User: Which surface of 6-carboxy-5,6,7,8-tetrahydropterin synthase, from an Acidobacteriota bacterium, does this 80-residue minibinder cover?

Target: MRFTICSSFLATHRIRIDVDGTLEPMHAHNWRIGAFLTVPENNMGAVSEAEAFLSEWVSRYDGNCLNDVAPFDAINPTAEEVARALADEITDSVPKATVECIEVGEAAGFSAIYWPEAK

Starting binder: MERKGYFEYRISPSALESLLRPARFSVSDGSFDLEDFNIIYYYFDDGYFIFRFRGPIPRRRLYQVFRYAYREYLRRRLSR

Here is the predicted structure of the unmutated complex.
Amino acid sequence: MRFTICSSFLATHRIRIDVDGTLEPMHAHNWRIGAFLTVPENNMGAVSEAEAFLSEWVSRYDGNCLNDVAPFDAINPTAEEVARALADEITDSVPKATVECIEVGEAAGFSAIYWPEAK
Amino acid sequence: MERKGYFEYRISPSALESLLRPARFSVSDGSFDLEDFNIIYYYFDDGYFIFRFRGPIPRRRLYQVFRYAYREYLRRRLSR
């Protein structure tokens, strides 16, 4: 059973643009999250677990600077890295759900999508 | 034959222009090998640029690819 969970949060970030640590200026986005998931047919418990997890995950970053909150205190907080981090955490924390992809939008007309390896 | 996970950017021309315009760092048009940056391909479809790549790309190199694609898009439109 395929389903999508949408969420959003407001956060700032600074992105490293070179290997030498050069940073872009701090700026804010309304981050849009689309989690495209599959669970076993009629397993509404797994859907509820995925919804609860995403809500908690988003709450870590809402109102904060991504660079100050793990894992983005170590990982470059780009839209694509945010998408991969969420995909990995869902896979680890909601084992009955399979991540098809994660979409992260940081501006109108600009989003990144992470597609995990299919199993 | 399926590869491990990949990333994709979906960007409108106006968002791409806005992203490229304020850059304060040098983004050369020099030649580059797309495979050296884990870039699989890019194309323009249904009003958006689609960029697909296998792994993380340094942000400066990603901007070089974005700029190249945007200039190609403009060139094609002007040649009509």

Expert: It covers an exposed strand edge, a neighboring helix and nearby loops. Binder Y6, E8, R10 and S12 form backbone hydrogen bonds with target W115, I113, S111 and G109, respectively. The binder's third helix reaches target I17, D18, E24 and E80. All structures and binding changes described here are computed rather than measured.

User: In the first trial, does R24→G bring stronger predicted binding than the parent sequence, meaning the best design so far?

Expert: No, it roughly matches the parent sequence, which stays. Neither residue at this first-helix position steadily contacts the target. Binder E8 gains a hydrogen bond to target W115, without evident benefit.

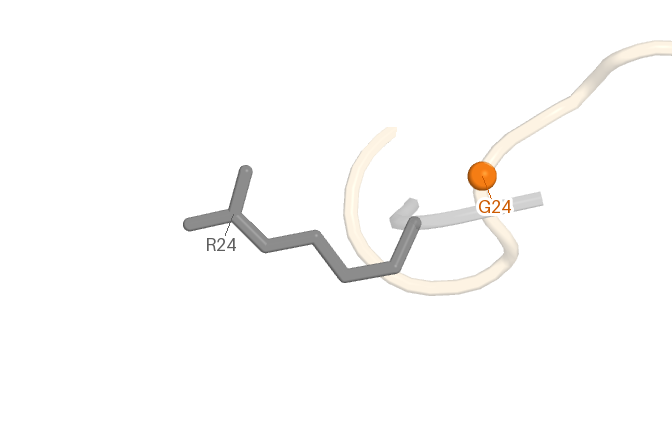
Binder R24→G, with the old side chain gray and the new residue orange; target residues, blue in close-ups, are too distant to appear. Dashes in these pictures mark polar contacts in a single prediction; a bond that most other predictions lack is treated as absent in the text.

User: Is P56→A predicted to improve on the parent sequence?

Expert: No, they are roughly equal, so proline stays. This loop residue grazes target E81 and R84, while alanine grazes only E81, so little seems to be at stake.

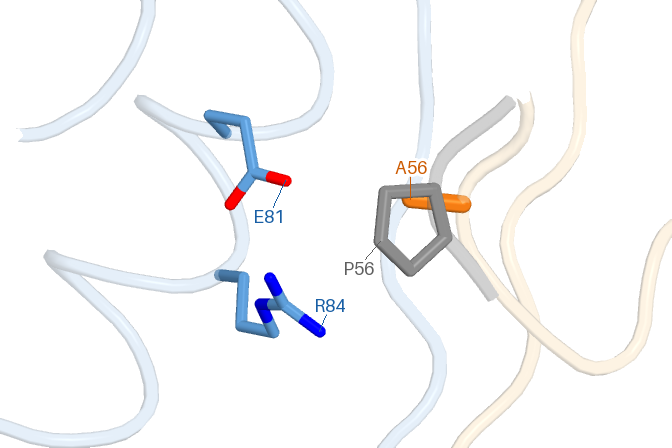
Binder P56→A with target E81 and R84.

User: Does K4→H strengthen modelled binding?

Expert: No, it stays about the same, and the mutation is dropped. The loop lysine rests against target E117, whereas histidine makes a backbone hydrogen bond to it, apparently an even trade.

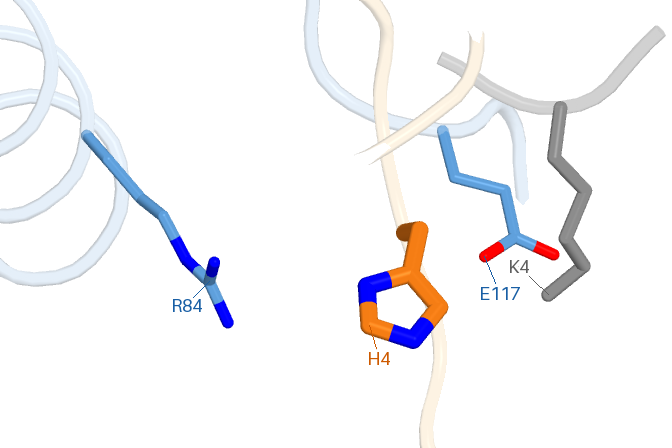
Binder K4→H with target R84 and E117, the old binder overlaid on the new pose.

User: Is F66→Y expected to reinforce the interaction?

Expert: No, it likely undermines it. F66, in the third helix, brushes target F110. The tyrosine variant cannot be placed reliably, so contacts cannot show what the added hydroxyl does.

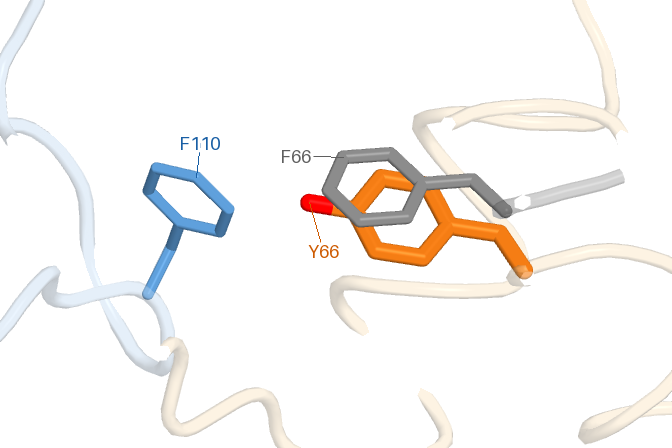
Binder F66→Y with target F110.

User: Does A23→I bring stronger predicted binding?

Expert: Yes, stronger binding is predicted, and I23 enters the parent sequence. Neither residue at this first-helix position holds a target contact, but binder Y9 now packs against target A79. The larger hydrophobic side chain may help indirectly by settling the binder's fold.

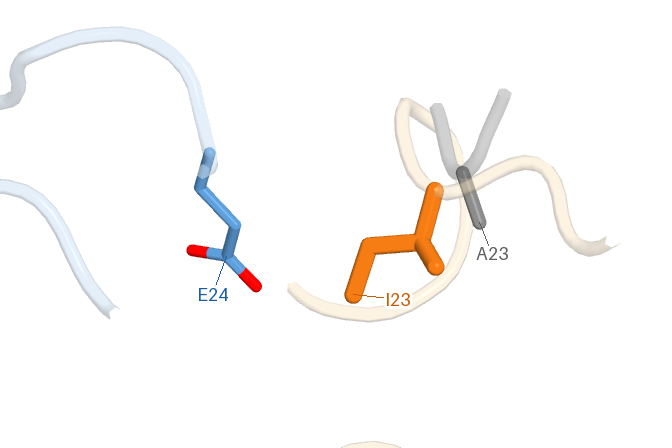
Binder A23→I with target E24.

User: Is R10→H a predicted improvement on this new parent sequence?

Expert: No, a step backward. Histidine keeps the strand's backbone bond to target S111 and adds packing against target I113. However, binder E8, Y9 and L19 lose their packing against target I113, A79 and F110, respectively, which may outweigh the gain.

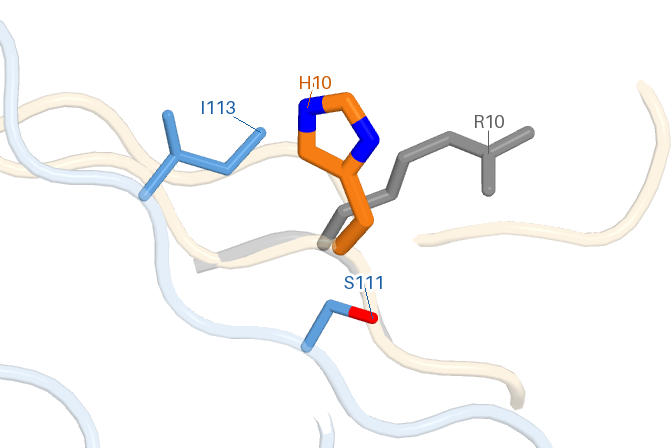
Binder R10→H with target S111 and I113.

User: Does L19→R strengthen computed binding?

Expert: No, it is about the same, so leucine stays. Both side chains reach target F110 from the first helix, and arginine adds a salt bridge to target E106. Binder Y9 gains packing against target S111 while binder E8 loses it against I113, so the changes may cancel.

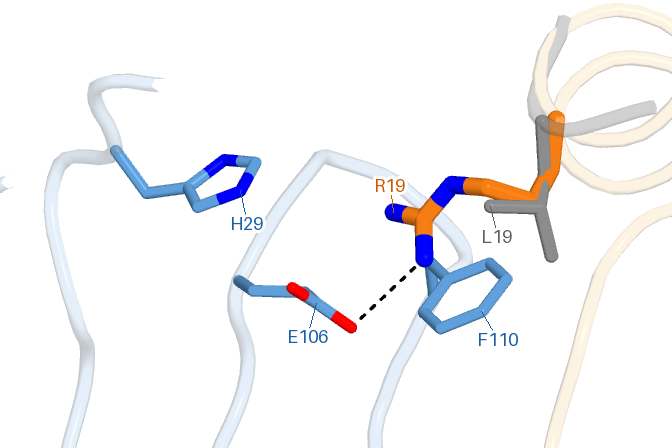
Binder L19→R with target H29, E106 and F110.

User: Is A15→G expected to reinforce the interaction?

Expert: No, it likely undermines it severely. Alanine nestles against target G109, whereas glycine only skims target A108. Binder R10 and F66 gain packing, but Y9 and F53 lose theirs against target A79 and E80. Removing the methyl group may both spoil a close fit and loosen the first helix.

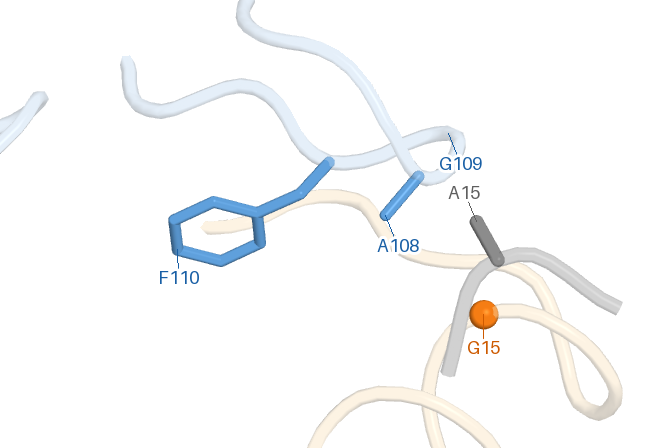
Binder A15→G with target A108, G109 and F110.

User: Does K4→R give stronger predicted binding?

Expert: No, it matches the parent sequence, which stays. Either positive side chain makes only glancing contact with target E117, with no salt bridge.

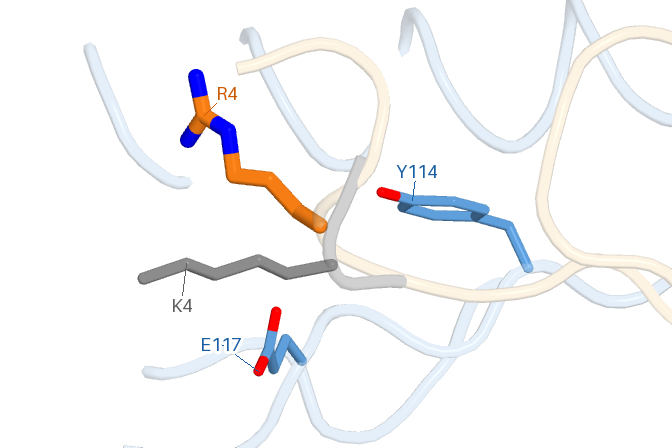
Binder K4→R with target Y114 and E117.

User: Is F7→L predicted to be an improvement?

Expert: No, a step backward. From the first strand, phenylalanine lies against target E80, R84 and Y114, but leucine misses R84. Binder Y9, F53 and Y63 also lose some packing. The broad ring probably fills this site better.

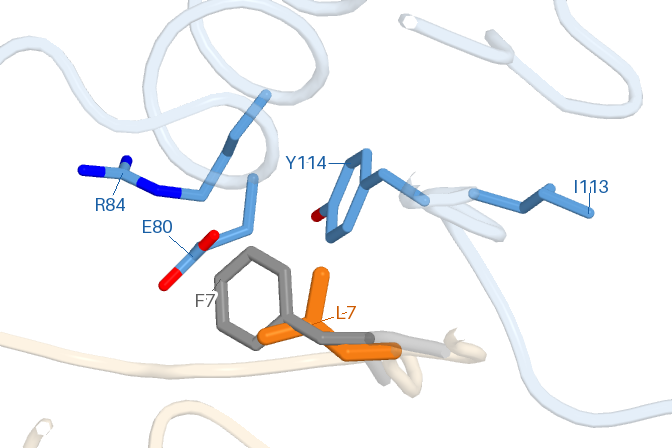
Binder F7→L with target E80, R84, I113 and Y114.

User: Does R54→L strengthen modelled binding?

Expert: No, modelled binding gets weaker. Neither residue in this loop has a lasting target contact, yet the adjacent binder F53 leaves target E80, and binder Y9 leaves target A79. The effect may run through the loop's shape.

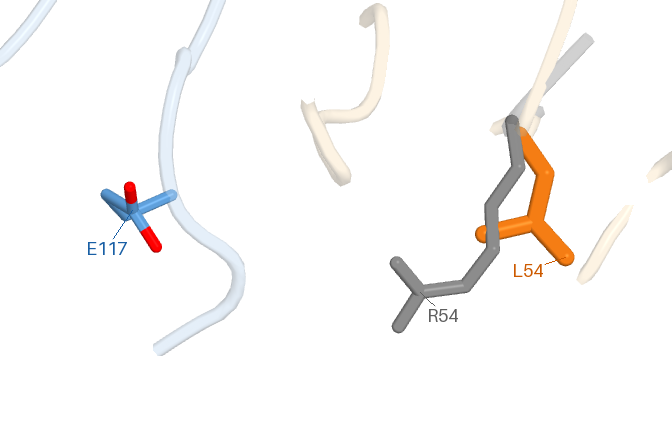
Binder R54→L with target E117.

User: Is K4→N expected to reinforce the interaction?

Expert: No, a large loss is predicted. Asparagine replaces lysine's faint touch on target E117 with a backbone hydrogen bond, while binder Y9 and F53 come away from target A79 and E80. Histidine makes a similar bond harmlessly in the earlier parent sequence, so the local contacts do not explain the drop.

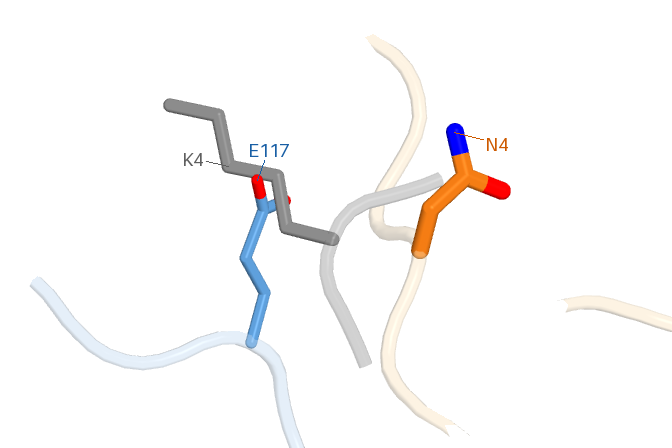
Binder K4→N with target E117.

User: Does R60→Y bring stronger predicted binding?

Expert: No, predicted binding weakens. This third-helix arginine packs against target I17 and D18, with a backbone bond to the former and a salt bridge to the latter. Tyrosine exchanges all that for contact with target V19, and binder Y9, L19 and F53 lose packing too. The acidic loop seems to prefer a positive partner.

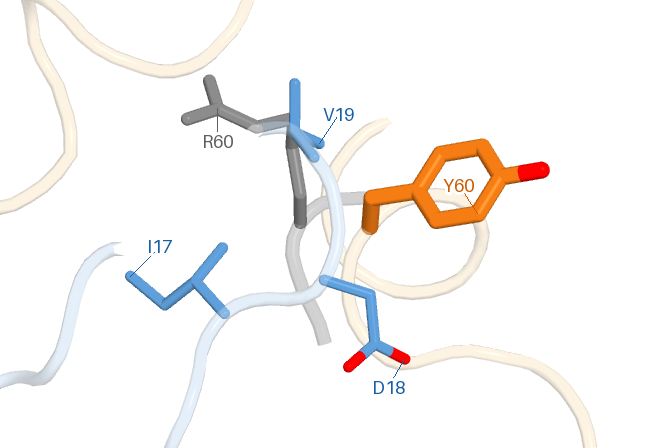
Binder R60→Y with target I17, D18 and V19.

User: Is E8→L predicted to improve on the parent sequence?

Expert: No, it is a large step backward. Leucine retains the strand's backbone bond and packing with target I113, so those contacts offer no explanation. Binder P56 gains contact with target R84 while binder Y9, L19 and F53 lose packing, suggesting a shifted fit.

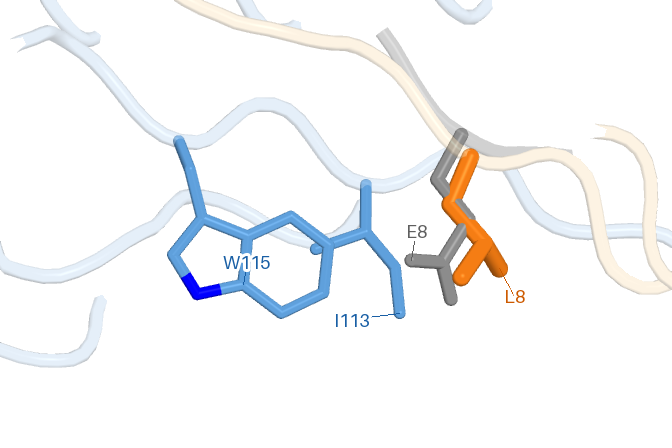
Binder E8→L with target I113 and W115.

User: Does E8→Q strengthen computed binding?

Expert: No, computed binding gets much weaker. Glutamine keeps the backbone bond to target I113 but loses the packing. Binder Y9 and F53 lose contacts as well, although binder R3 gains a salt bridge to target D88 and binder K4 a backbone bond to target E117. Since both neutral replacements fare badly, glutamate's charge may matter.

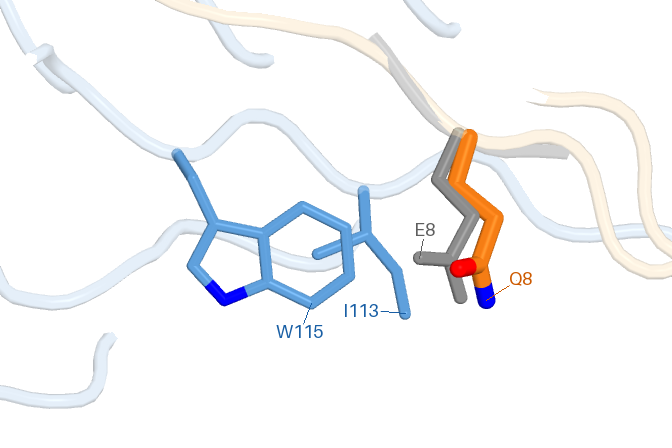
Binder E8→Q with target I113 and W115.

User: Is P22→R expected to reinforce the interaction?

Expert: Yes, it likely does, and R22 joins I23 in the parent sequence. Proline has no stable target contact, whereas arginine forms a salt bridge with target E24 and lies against target H27. The charge pairing plausibly helps, and removing proline may also steady the first helix.

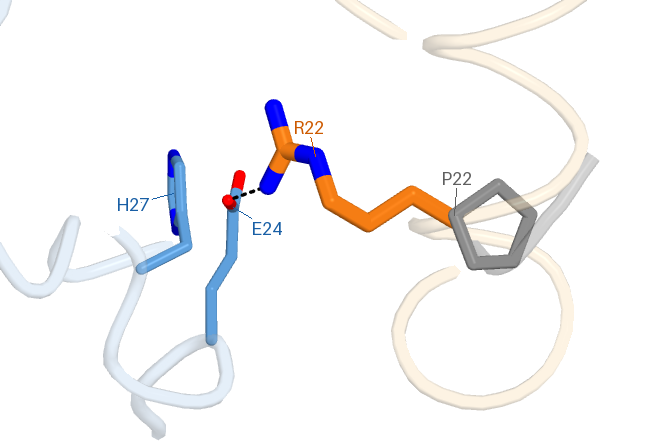
Binder P22→R with target E24 and H27.

User: In this parent sequence, does K4→R bring stronger predicted binding?

Expert: No, the two are about level, so lysine stays. Arginine turns a light touch on target E117 into packing, apparently too little to matter.

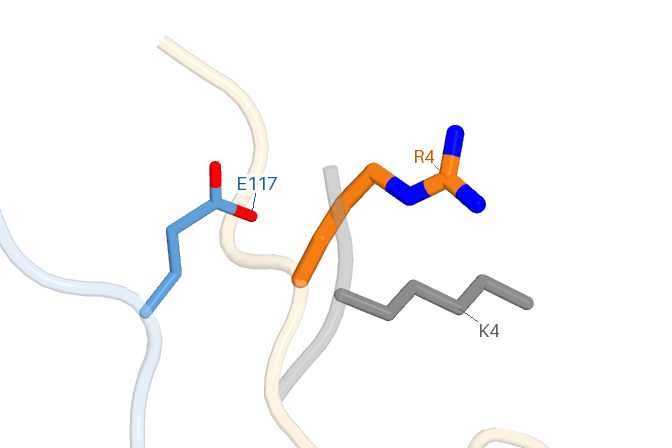
Binder K4→R with target E117.

User: Which design is best overall?

Expert: The one carrying A23→I and P22→R, which is predicted to bind far better than the starting binder, with a confidently modelled interface.

Final binder: MERKGYFEYRISPSALESLLRRIRFSVSDGSFDLEDFNIIYYYFDDGYFIFRFRGPIPRRRLYQVFRYAYREYLRRRLSR

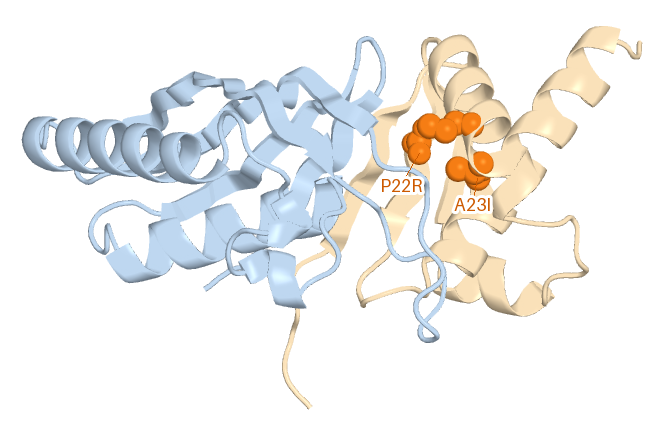
The final complex, with the target pale blue, the binder pale orange and the side chains from P22→R and A23→I as orange spheres.

User: What does this target want from a binder?

Expert: The predictions favor a strand paired along target G109 to W115. On that binder strand, they favor aromatic F7 against target E80, R84 and Y114, negatively charged E8, and arginine over histidine at position 10. Binder Y9 sits against target A79, E80, F110 and A112, and most poorer variants lose its A79 contact.

In the binder's first helix, they favor alanine at 15 beside target G109 and F110, arginine at 22 facing target E24, and isoleucine at 23, probably as indirect support. In the third helix, they favor positive R60 opposite target D18. Binder R59 and Y63 also engage target E80 and E24, though no trial tests them.

The predictions argue against neutralizing binder E8, shrinking F7 or A15, and placing asparagine at 4, leucine at 54, or tyrosine at 60 or 66. An added salt bridge is not always enough: the favored mutations add contacts while leaving the existing packing intact.